# Side-chain swaps in a nanobody against profilin-A

The target is profilin-A, an actin-binding protein from Physarum polycephalum: SWQAYVDDQLVGTGHVIGAAIIGHDGNVWASKNLSLKAGEGAKIVNGFKDSASVLSGGIFVDGQKYLTIKADDKSIYGKKGAGGVVLVKTGQSVLIGHYNETIQPGQATTVVEKLADYLRENGY

The starting nanobody (VHH): QLQLVESGGGLVQAGGSMRLSCAASRNVRSYGMGWHRQAPGKQRELVAKILSDPSYYADSVKGRFTISRDNTKNTVYLQMNSLKVEDTAVYYCAAYNVLTKTRYWGQGTQVTVSS

In silico complex, binder last:
């Protein structure tokens, strides 16, 4: 199940404190320690189509606004204080990782991007 | 150390069916799982792969083979229907851990399809 991937390959690494996988329709496939608010999934997916909008307006995840520090068609990184979010788009999904001050941002980006690469390689 | 053990192989007549099982010695619920096969004199080829859902079937087996998994039993299955002589091979279970980028192989099970 996708929950096993969120649990073991994202949160279980200790390099994100919360995570989710959502489809391109904005619906949540699985999540742990991260609960998207109504409409956030769709806006996240659309942000990959309009980098300029999310760079100027930020990105909302689990009811919190993050300053977008990187955005392109595959990755959106957001910061809020010492924490942040990593959003990575695959062929069928978006992976979301949330990290706080106890986690180095590079560790979070690596674990989310690595799983995203694997999903892309396998048609997801 | 993860061990994979295949079972269910044997001799079957063309047109018949067979189900292979692959039991894992540890929790593999977040591993990519697959079946490969190697016919005599040929290179090992990927037959089917499953993550959360089936993600790949070789063209030669589409519509005839089905991969599935039961995470509560740490087991992956390959249901093979409408078997052909060309399906004769040693079938290997494979597991891939994305975190460690490590692939594990079983010892294989022989499937022989007679005409």
């Amino acid at each position: 199940s996708w929950q096993a991937y969120v649990d073991d390959q994202l949160v279980g690494t200790g390099h994100v404190i919360g995570a989710a996988i959502i489809g391109h329709d904005g619906n949540v496939w699985a999540s742990k320690n991260l609960s998207l608010k109504a409409g956030e999934g769709a806006k996240i997916v659309n942000g990959f189509k309009d980098s300029a909008s999310v760079l100027s307006g930020g990105i909302f995840v689990d009811g919190q606004k993050y300053l977008t520090i990187k955005a392109d068609d595959k990755s959106i990184y957001g910061k809020k204080g010492a924490g942040g979010v990593v959003l990575v788009k695959t062929g069928q999904s978006v992976l979301i990782g949330h990290y706080n001050e106890t986690i180095q941002p590079g560790q979070a980006t690596t674990v989310v991007e690595k799983l995203a690469d694997y999903l892309r390689e396998n048609g997801y | 150390q993860l061990q994979l053990v295949e079972s269910g192989g044997g001799l079957v007549q063309a047109g018949g069916s067979m189900r292979l099982s692959c039991a894992a010695s540890r929790n593999v619920r977040s591993y990519g799982m697959g079946w490969h096969r190697q016919a005599p004199g040929k290179q090992r080829e990927l037959v089917a792969k499953i993550l959360s859902d089936p993600s790949y079937y070789a063209d030669s087996v589409k519509g005839r083979f089905t991969i599935s998994r039961d995470n509560t039993k740490n087991t992956v299955y390959l249901q093979m229907n409408s078997l052909k002589v060309e399906d004769t091979a040693v079938y290997y279970c494979a597991a891939y851990n994305v975190l460690t980028k490590t692939r594990y192989w079983g010892q294989g099970t022989q499937v022989t399809v007679s005409s």

The site on profilin includes helical residues from Trp2 to Thr13 and from Lys114 to Asn122, plus loop residues Ser1, Gln92, Gly123 and Tyr124. Numbering runs sequentially along each chain, without an antibody scheme. All structures and binding outcomes here are computed predictions, not measured results.

Each step makes swaps in the template, the best nanobody so far, and is compared with it.

## Step 1: p.Leu51Phe + p.Pro54Trp

In the binder's CDR2, Leu51 rests against target Tyr5, Tyr118, Asn122 and Tyr124, while Pro54 grazes Tyr124. What happens when both become aromatic?

Result: The variant scores below the template, which stays. No reliable pose emerges, so crowding among the target's tyrosines is only a possible explanation.

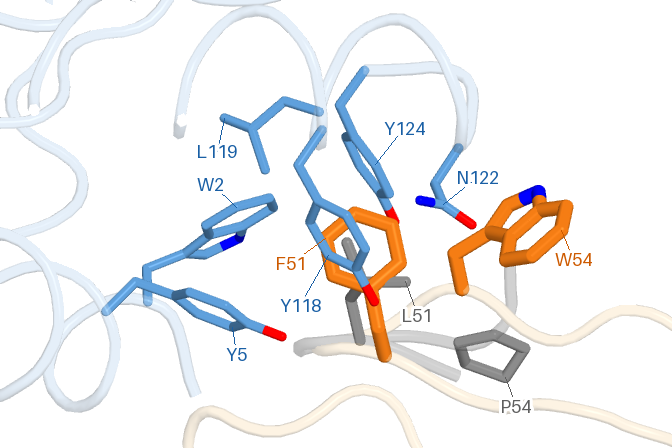
The p.Leu51Phe + p.Pro54Trp swaps, old side chains gray and new ones orange, with target Tyr5, Tyr118 and Tyr124 in blue. Each close-up shows one of several predicted models, with close polar atoms joined by dashes; the discussion ignores those that don't recur across predictions.

## Step 2: p.Tyr31Leu + p.Ser55Asn

CDR1's Tyr31 has a backbone hydrogen bond with target Tyr5, and CDR2's Ser55 lies against target Asn122 and Tyr124. How do leucine and asparagine fare in their places?

Result: This design is predicted to bind far worse and is dropped. Its placement is uncertain, leaving no contacts to explain the loss.

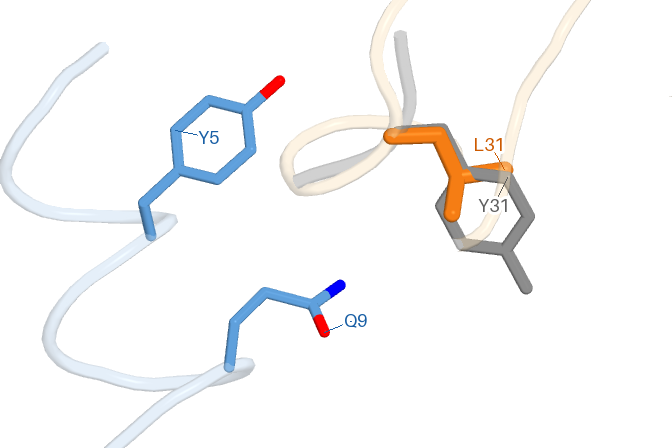
The p.Tyr31Leu swap beside target Tyr5 and Gln9.

## Step 3: p.Leu51Pro + p.Ser52Ala

Binder Leu51 sits among the target's tyrosines. Its neighbour Ser52 touches target Ser1 and Trp2, hydrogen-bonding to the latter's backbone. What do proline and alanine do here?

Result: The pair scores far below the template and is set aside, with no dependable pose. Proline may distort CDR2, and alanine lacks serine's hydroxyl.

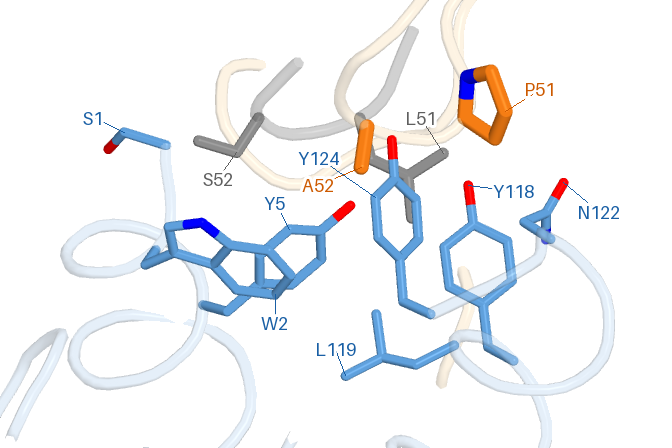
The p.Leu51Pro + p.Ser52Ala swaps with target Ser1, Trp2, Tyr5 and Tyr118.

## Step 4: p.Tyr31Leu + p.Leu99Ser

Binder Tyr31 has its backbone bond with target Tyr5. CDR3's Leu99 contacts target Gln9 and Thr13, with a backbone hydrogen bond to Lys114. What follows from replacing both?

Result: Predicted binding is better, and this becomes the template. Leu31 only brushes Tyr5 and Gln9, while Ser99 hydrogen-bonds to Gln9, which binder Val98 now touches too. Binder Ser52 loses its bond to Trp2. A small polar residue plausibly suits Gln9's amide, though neither swap is tested alone.

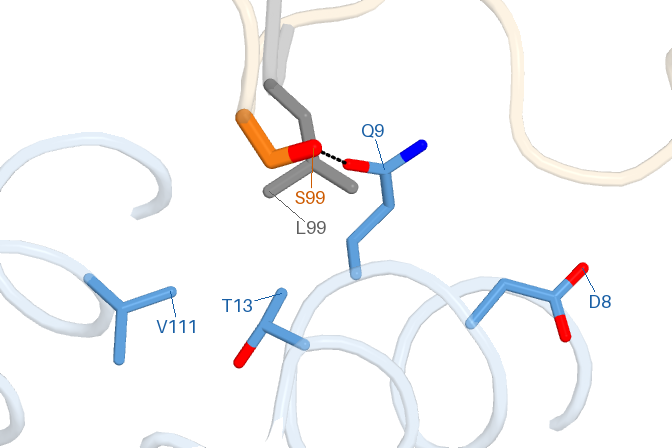
The p.Leu99Ser swap near target Asp8, Gln9 and Thr13.

## Step 5: p.Arg29Asp + p.Ser55Ala

CDR1's Arg29 touches target Ala4 and forms a salt bridge with Asp8. Binder Ser55 now just skims Asn122 and Tyr124. What comes of reversing the charge and removing the hydroxyl?

Result: The design falls far below the template and is discarded. Asp29 still touches Ala4 and hydrogen-bonds to target Ser1, while Ala55 has no lasting contact. The lost salt bridge might contribute, but the contacts do not settle the cause.

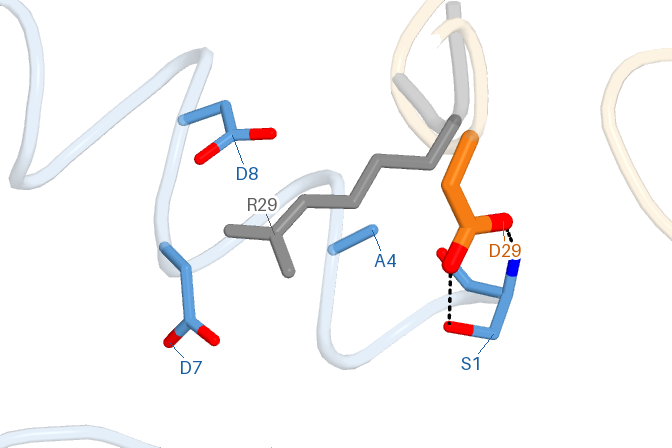
The p.Arg29Asp swap with target Ser1, Ala4 and Asp8.

## Step 6: p.Ser52Ile + p.Pro54Arg

Binder Ser52 meets target Ser1 and Trp2, and Pro54 hardly reaches target Tyr124. How does CDR2 respond to two larger side chains?

Result: The variant scores above the template and replaces it. Ile52 nestles against Trp2 and Tyr5, and Arg54 lies against Tyr124 with a backbone hydrogen bond. Binder Ser30 and Leu51 gain backbone bonds to Tyr5 and Tyr124, respectively. Together the swaps probably cover this aromatic patch more fully.

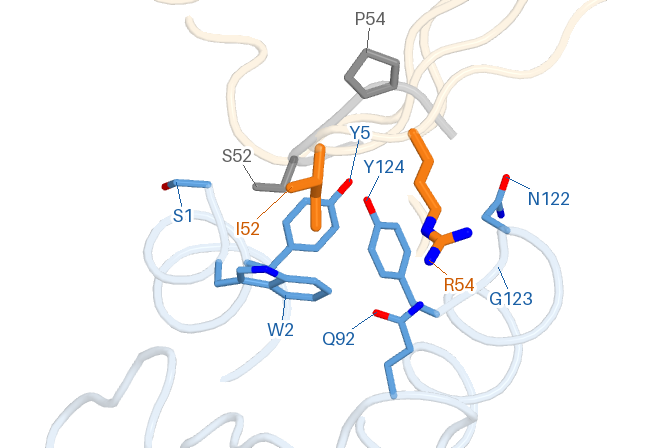
The p.Ser52Ile + p.Pro54Arg swaps among target Trp2, Tyr5 and Tyr124.

## Step 7: p.Arg29Glu

Binder Arg29 still touches target Ala4 and pairs with Asp8. What does glutamate do on its own?

Result: It is predicted to bind better and is carried forward. Glu29 hydrogen-bonds to target Ser1 and also links to it backbone to backbone, although binder Ser30 loses some contact with Gln9. The salt bridge thus appears dispensable, and an acid may suit the target's amino terminus. Aspartate also reaches Ser1 in step 5, so that loss could reflect its shorter side chain, the accompanying p.Ser55Ala or the different template.

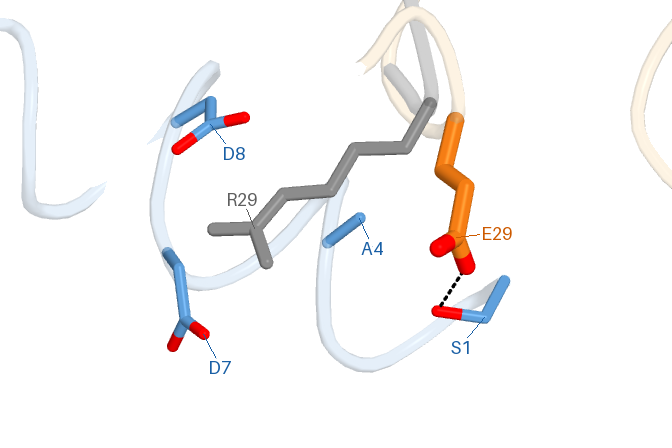
The p.Arg29Glu swap with target Ser1, Ala4 and Asp8.

## Step 8: p.Ile52Val + p.Val98Asn

Binder Ile52 now spans target Ser1, Trp2, Tyr5 and Tyr124, while CDR3's Val98 touches target Gln9 and Tyr118. What if the first shrinks and the second turns polar?

Result: Predicted binding is far worse, so the template stands. Val52 loses Ser1, and Asn98 keeps Tyr118 but trades Gln9 for a hydrogen bond to target Lys114's backbone. That bond may not repay the reduced nonpolar packing.

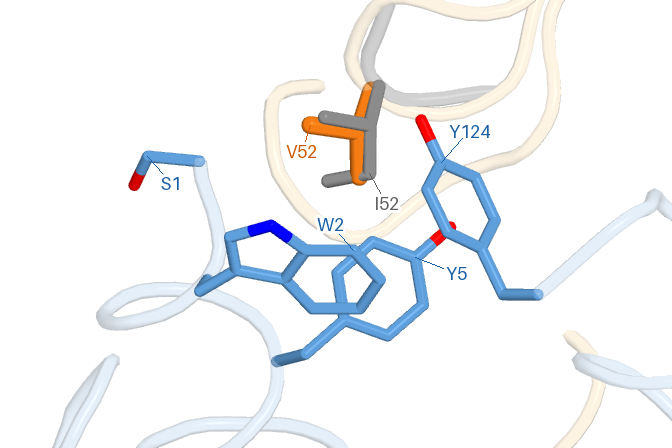
The p.Ile52Val swap beside target Ser1, Trp2, Tyr5 and Tyr124.

## Step 9: p.Ile52Pro + p.Val98Pro

With binder Ile52 on the aromatic patch and Val98 against target Gln9 and Tyr118, how do two prolines compare?

Result: They score below the template and are not kept. Both retain their partners, and Pro98 adds target Leu115, but binder Leu51 loses Tyr5 and Tyr118. Stiffer loops may pull that leucine out of place.

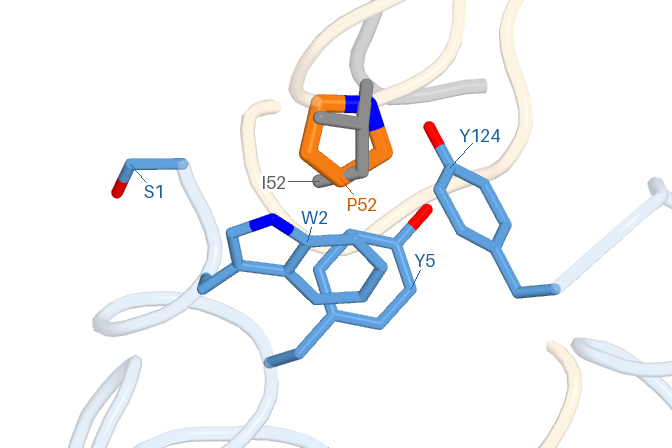
The p.Ile52Pro swap beside target Ser1, Trp2, Tyr5 and Tyr124.

## Step 10: p.Ile52Asp + p.Arg54Pro

Binder Ile52 covers the aromatic patch, and Arg54 leans on target Tyr124 while hydrogen-bonding to Gly123's backbone. What do an acid and a return to proline bring?

Result: The design is predicted to bind far worse, leaving the template unchanged. Asp52 makes only glancing contact, Pro54 makes none consistently, and binder Lys49 loses its hydrogen bond to target Asn122. Aspartate likely prefers water to these rings, and proline lacks arginine's reach.

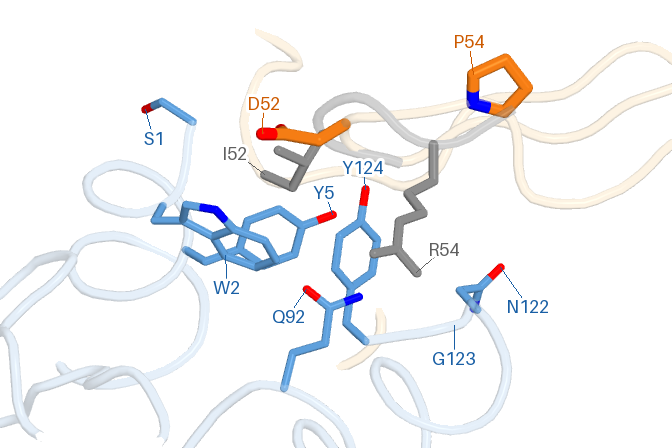
The p.Ile52Asp + p.Arg54Pro swaps with target Trp2, Gly123 and Tyr124.

## Step 11: p.Lys101Arg

CDR3's Lys101 rests against target Lys114, placing two positive charges together. How does arginine compare?

Result: It scores about level with the template, which keeps lysine. Arg101 stays near Lys114 without packing against it, so any repulsion presumably persists.

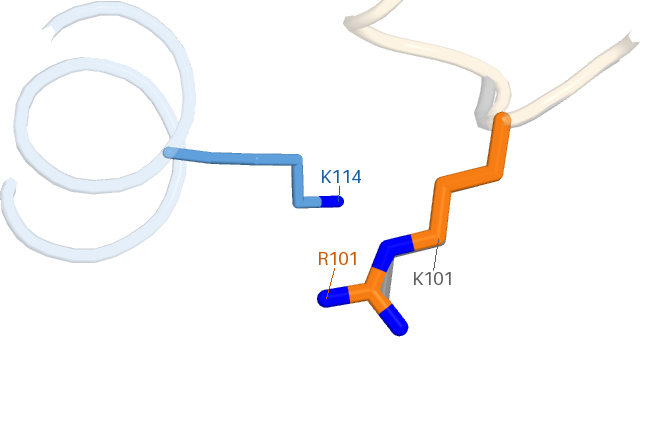
The p.Lys101Arg swap next to target Lys114.

## Step 12: p.Glu29Ile + p.Tyr96Trp

Binder Glu29 bonds with target Ser1, and CDR3's Tyr96 meets target Tyr118. What happens with a nonpolar residue at 29 and a larger ring at 96?

Result: The variant lands far below the template and is dropped. Without a trustworthy pose, lost polar bonding and an oversized ring remain guesses.

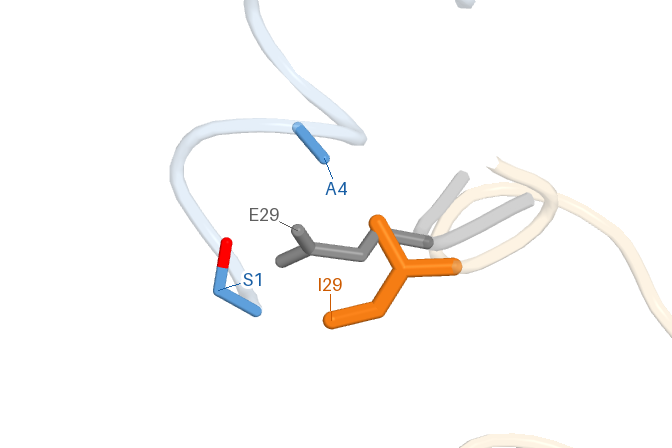
The p.Glu29Ile swap near target Ser1 and Ala4.

## Step 13: p.Lys49His + p.Val98His

CDR2's Lys49 hydrogen-bonds to target Asn122, and binder Val98 contacts Gln9 and Tyr118. What does histidine do at both positions?

Result: Predicted binding is worse, and the template remains. The nanobody shifts, with His49 bonding to target Tyr118 and Tyr124, and His98 reaching Gln9, Val111, Lys114 and Leu115. Binder Glu29 and Ser30 each lose a hydrogen bond, and Leu51 leaves Tyr118. These losses may outweigh the new contacts.

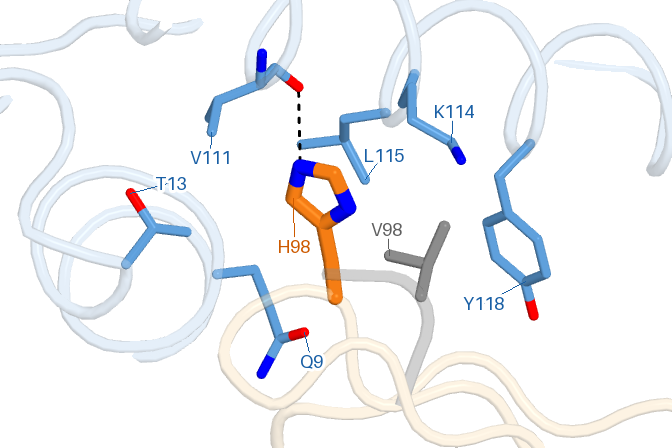
The p.Val98His swap among target Gln9, Val111, Lys114 and Leu115.

## Step 14: p.Ile52Ser + p.Arg54Leu

Binder Ile52 touches target Ser1, Trp2, Tyr5 and Tyr124, while Arg54 engages target Gly123 and Tyr124. How does the original serine fare alongside a leucine?

Result: The pair scores far below the template and is not adopted. Ser52 hydrogen-bonds to Trp2 but gives up Ser1 and Tyr5. Leu54 touches Gly123 and Tyr124, exchanging the Gly123 bond for a backbone bond with Tyr124. Thinner coverage of the aromatic patch may contribute.

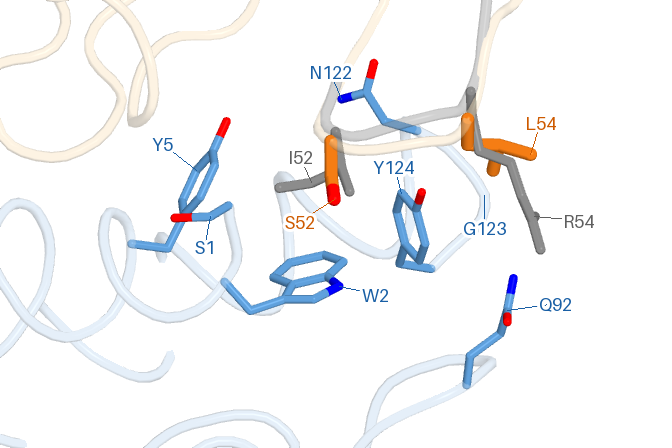
The p.Ile52Ser + p.Arg54Leu swaps with target Trp2, Tyr5, Gly123 and Tyr124.

## The design with p.Arg29Glu + p.Tyr31Leu + p.Ser52Ile + p.Pro54Arg + p.Leu99Ser

The best design carries the swaps from steps 4, 6 and 7. It is predicted to bind far better than the start, with a confidently modelled interface.

Its sequence: QLQLVESGGGLVQAGGSMRLSCAASRNVESLGMGWHRQAPGKQRELVAKILIDRSYYADSVKGRFTISRDNTKNTVYLQMNSLKVEDTAVYYCAAYNVSTKTRYWGQGTQVTVSS

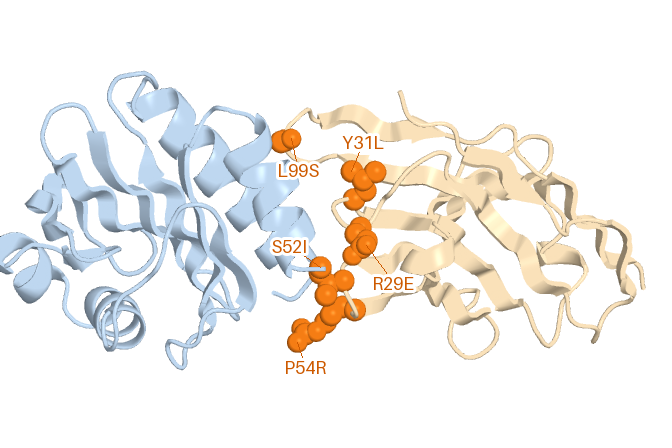
The final complex, with profilin pale blue, the nanobody pale orange and side chains that differ from the start as orange spheres.

## What does profilin-A want from a binder?

In CDR2, the predictions favor aliphatic Leu51 and Ile52 against target Trp2, Tyr5, Tyr118 and Tyr124. Around them, polar Lys49, Asp53 and Arg54 hydrogen-bond to target Asn122, Tyr124 and Gly123, respectively.

In CDR1, they favor Glu29 at target Ser1, with the unvaried Ser30 bonding to Asp8. In CDR3, they favor Tyr96 and compact, nonpolar Val98 against target Tyr118, and small, polar Ser99 at Gln9. Binder position 101 accepts lysine or arginine.

The predictions discourage proline at binder positions 51, 52 or 98, paired aromatics at 51 and 54, smaller or polar residues at 52, and asparagine or histidine at 98. Designs replacing Ser55 or Tyr96 also score far lower. These cautions all rest on paired swaps, and only the gain from p.Arg29Glu can be assigned to a single residue.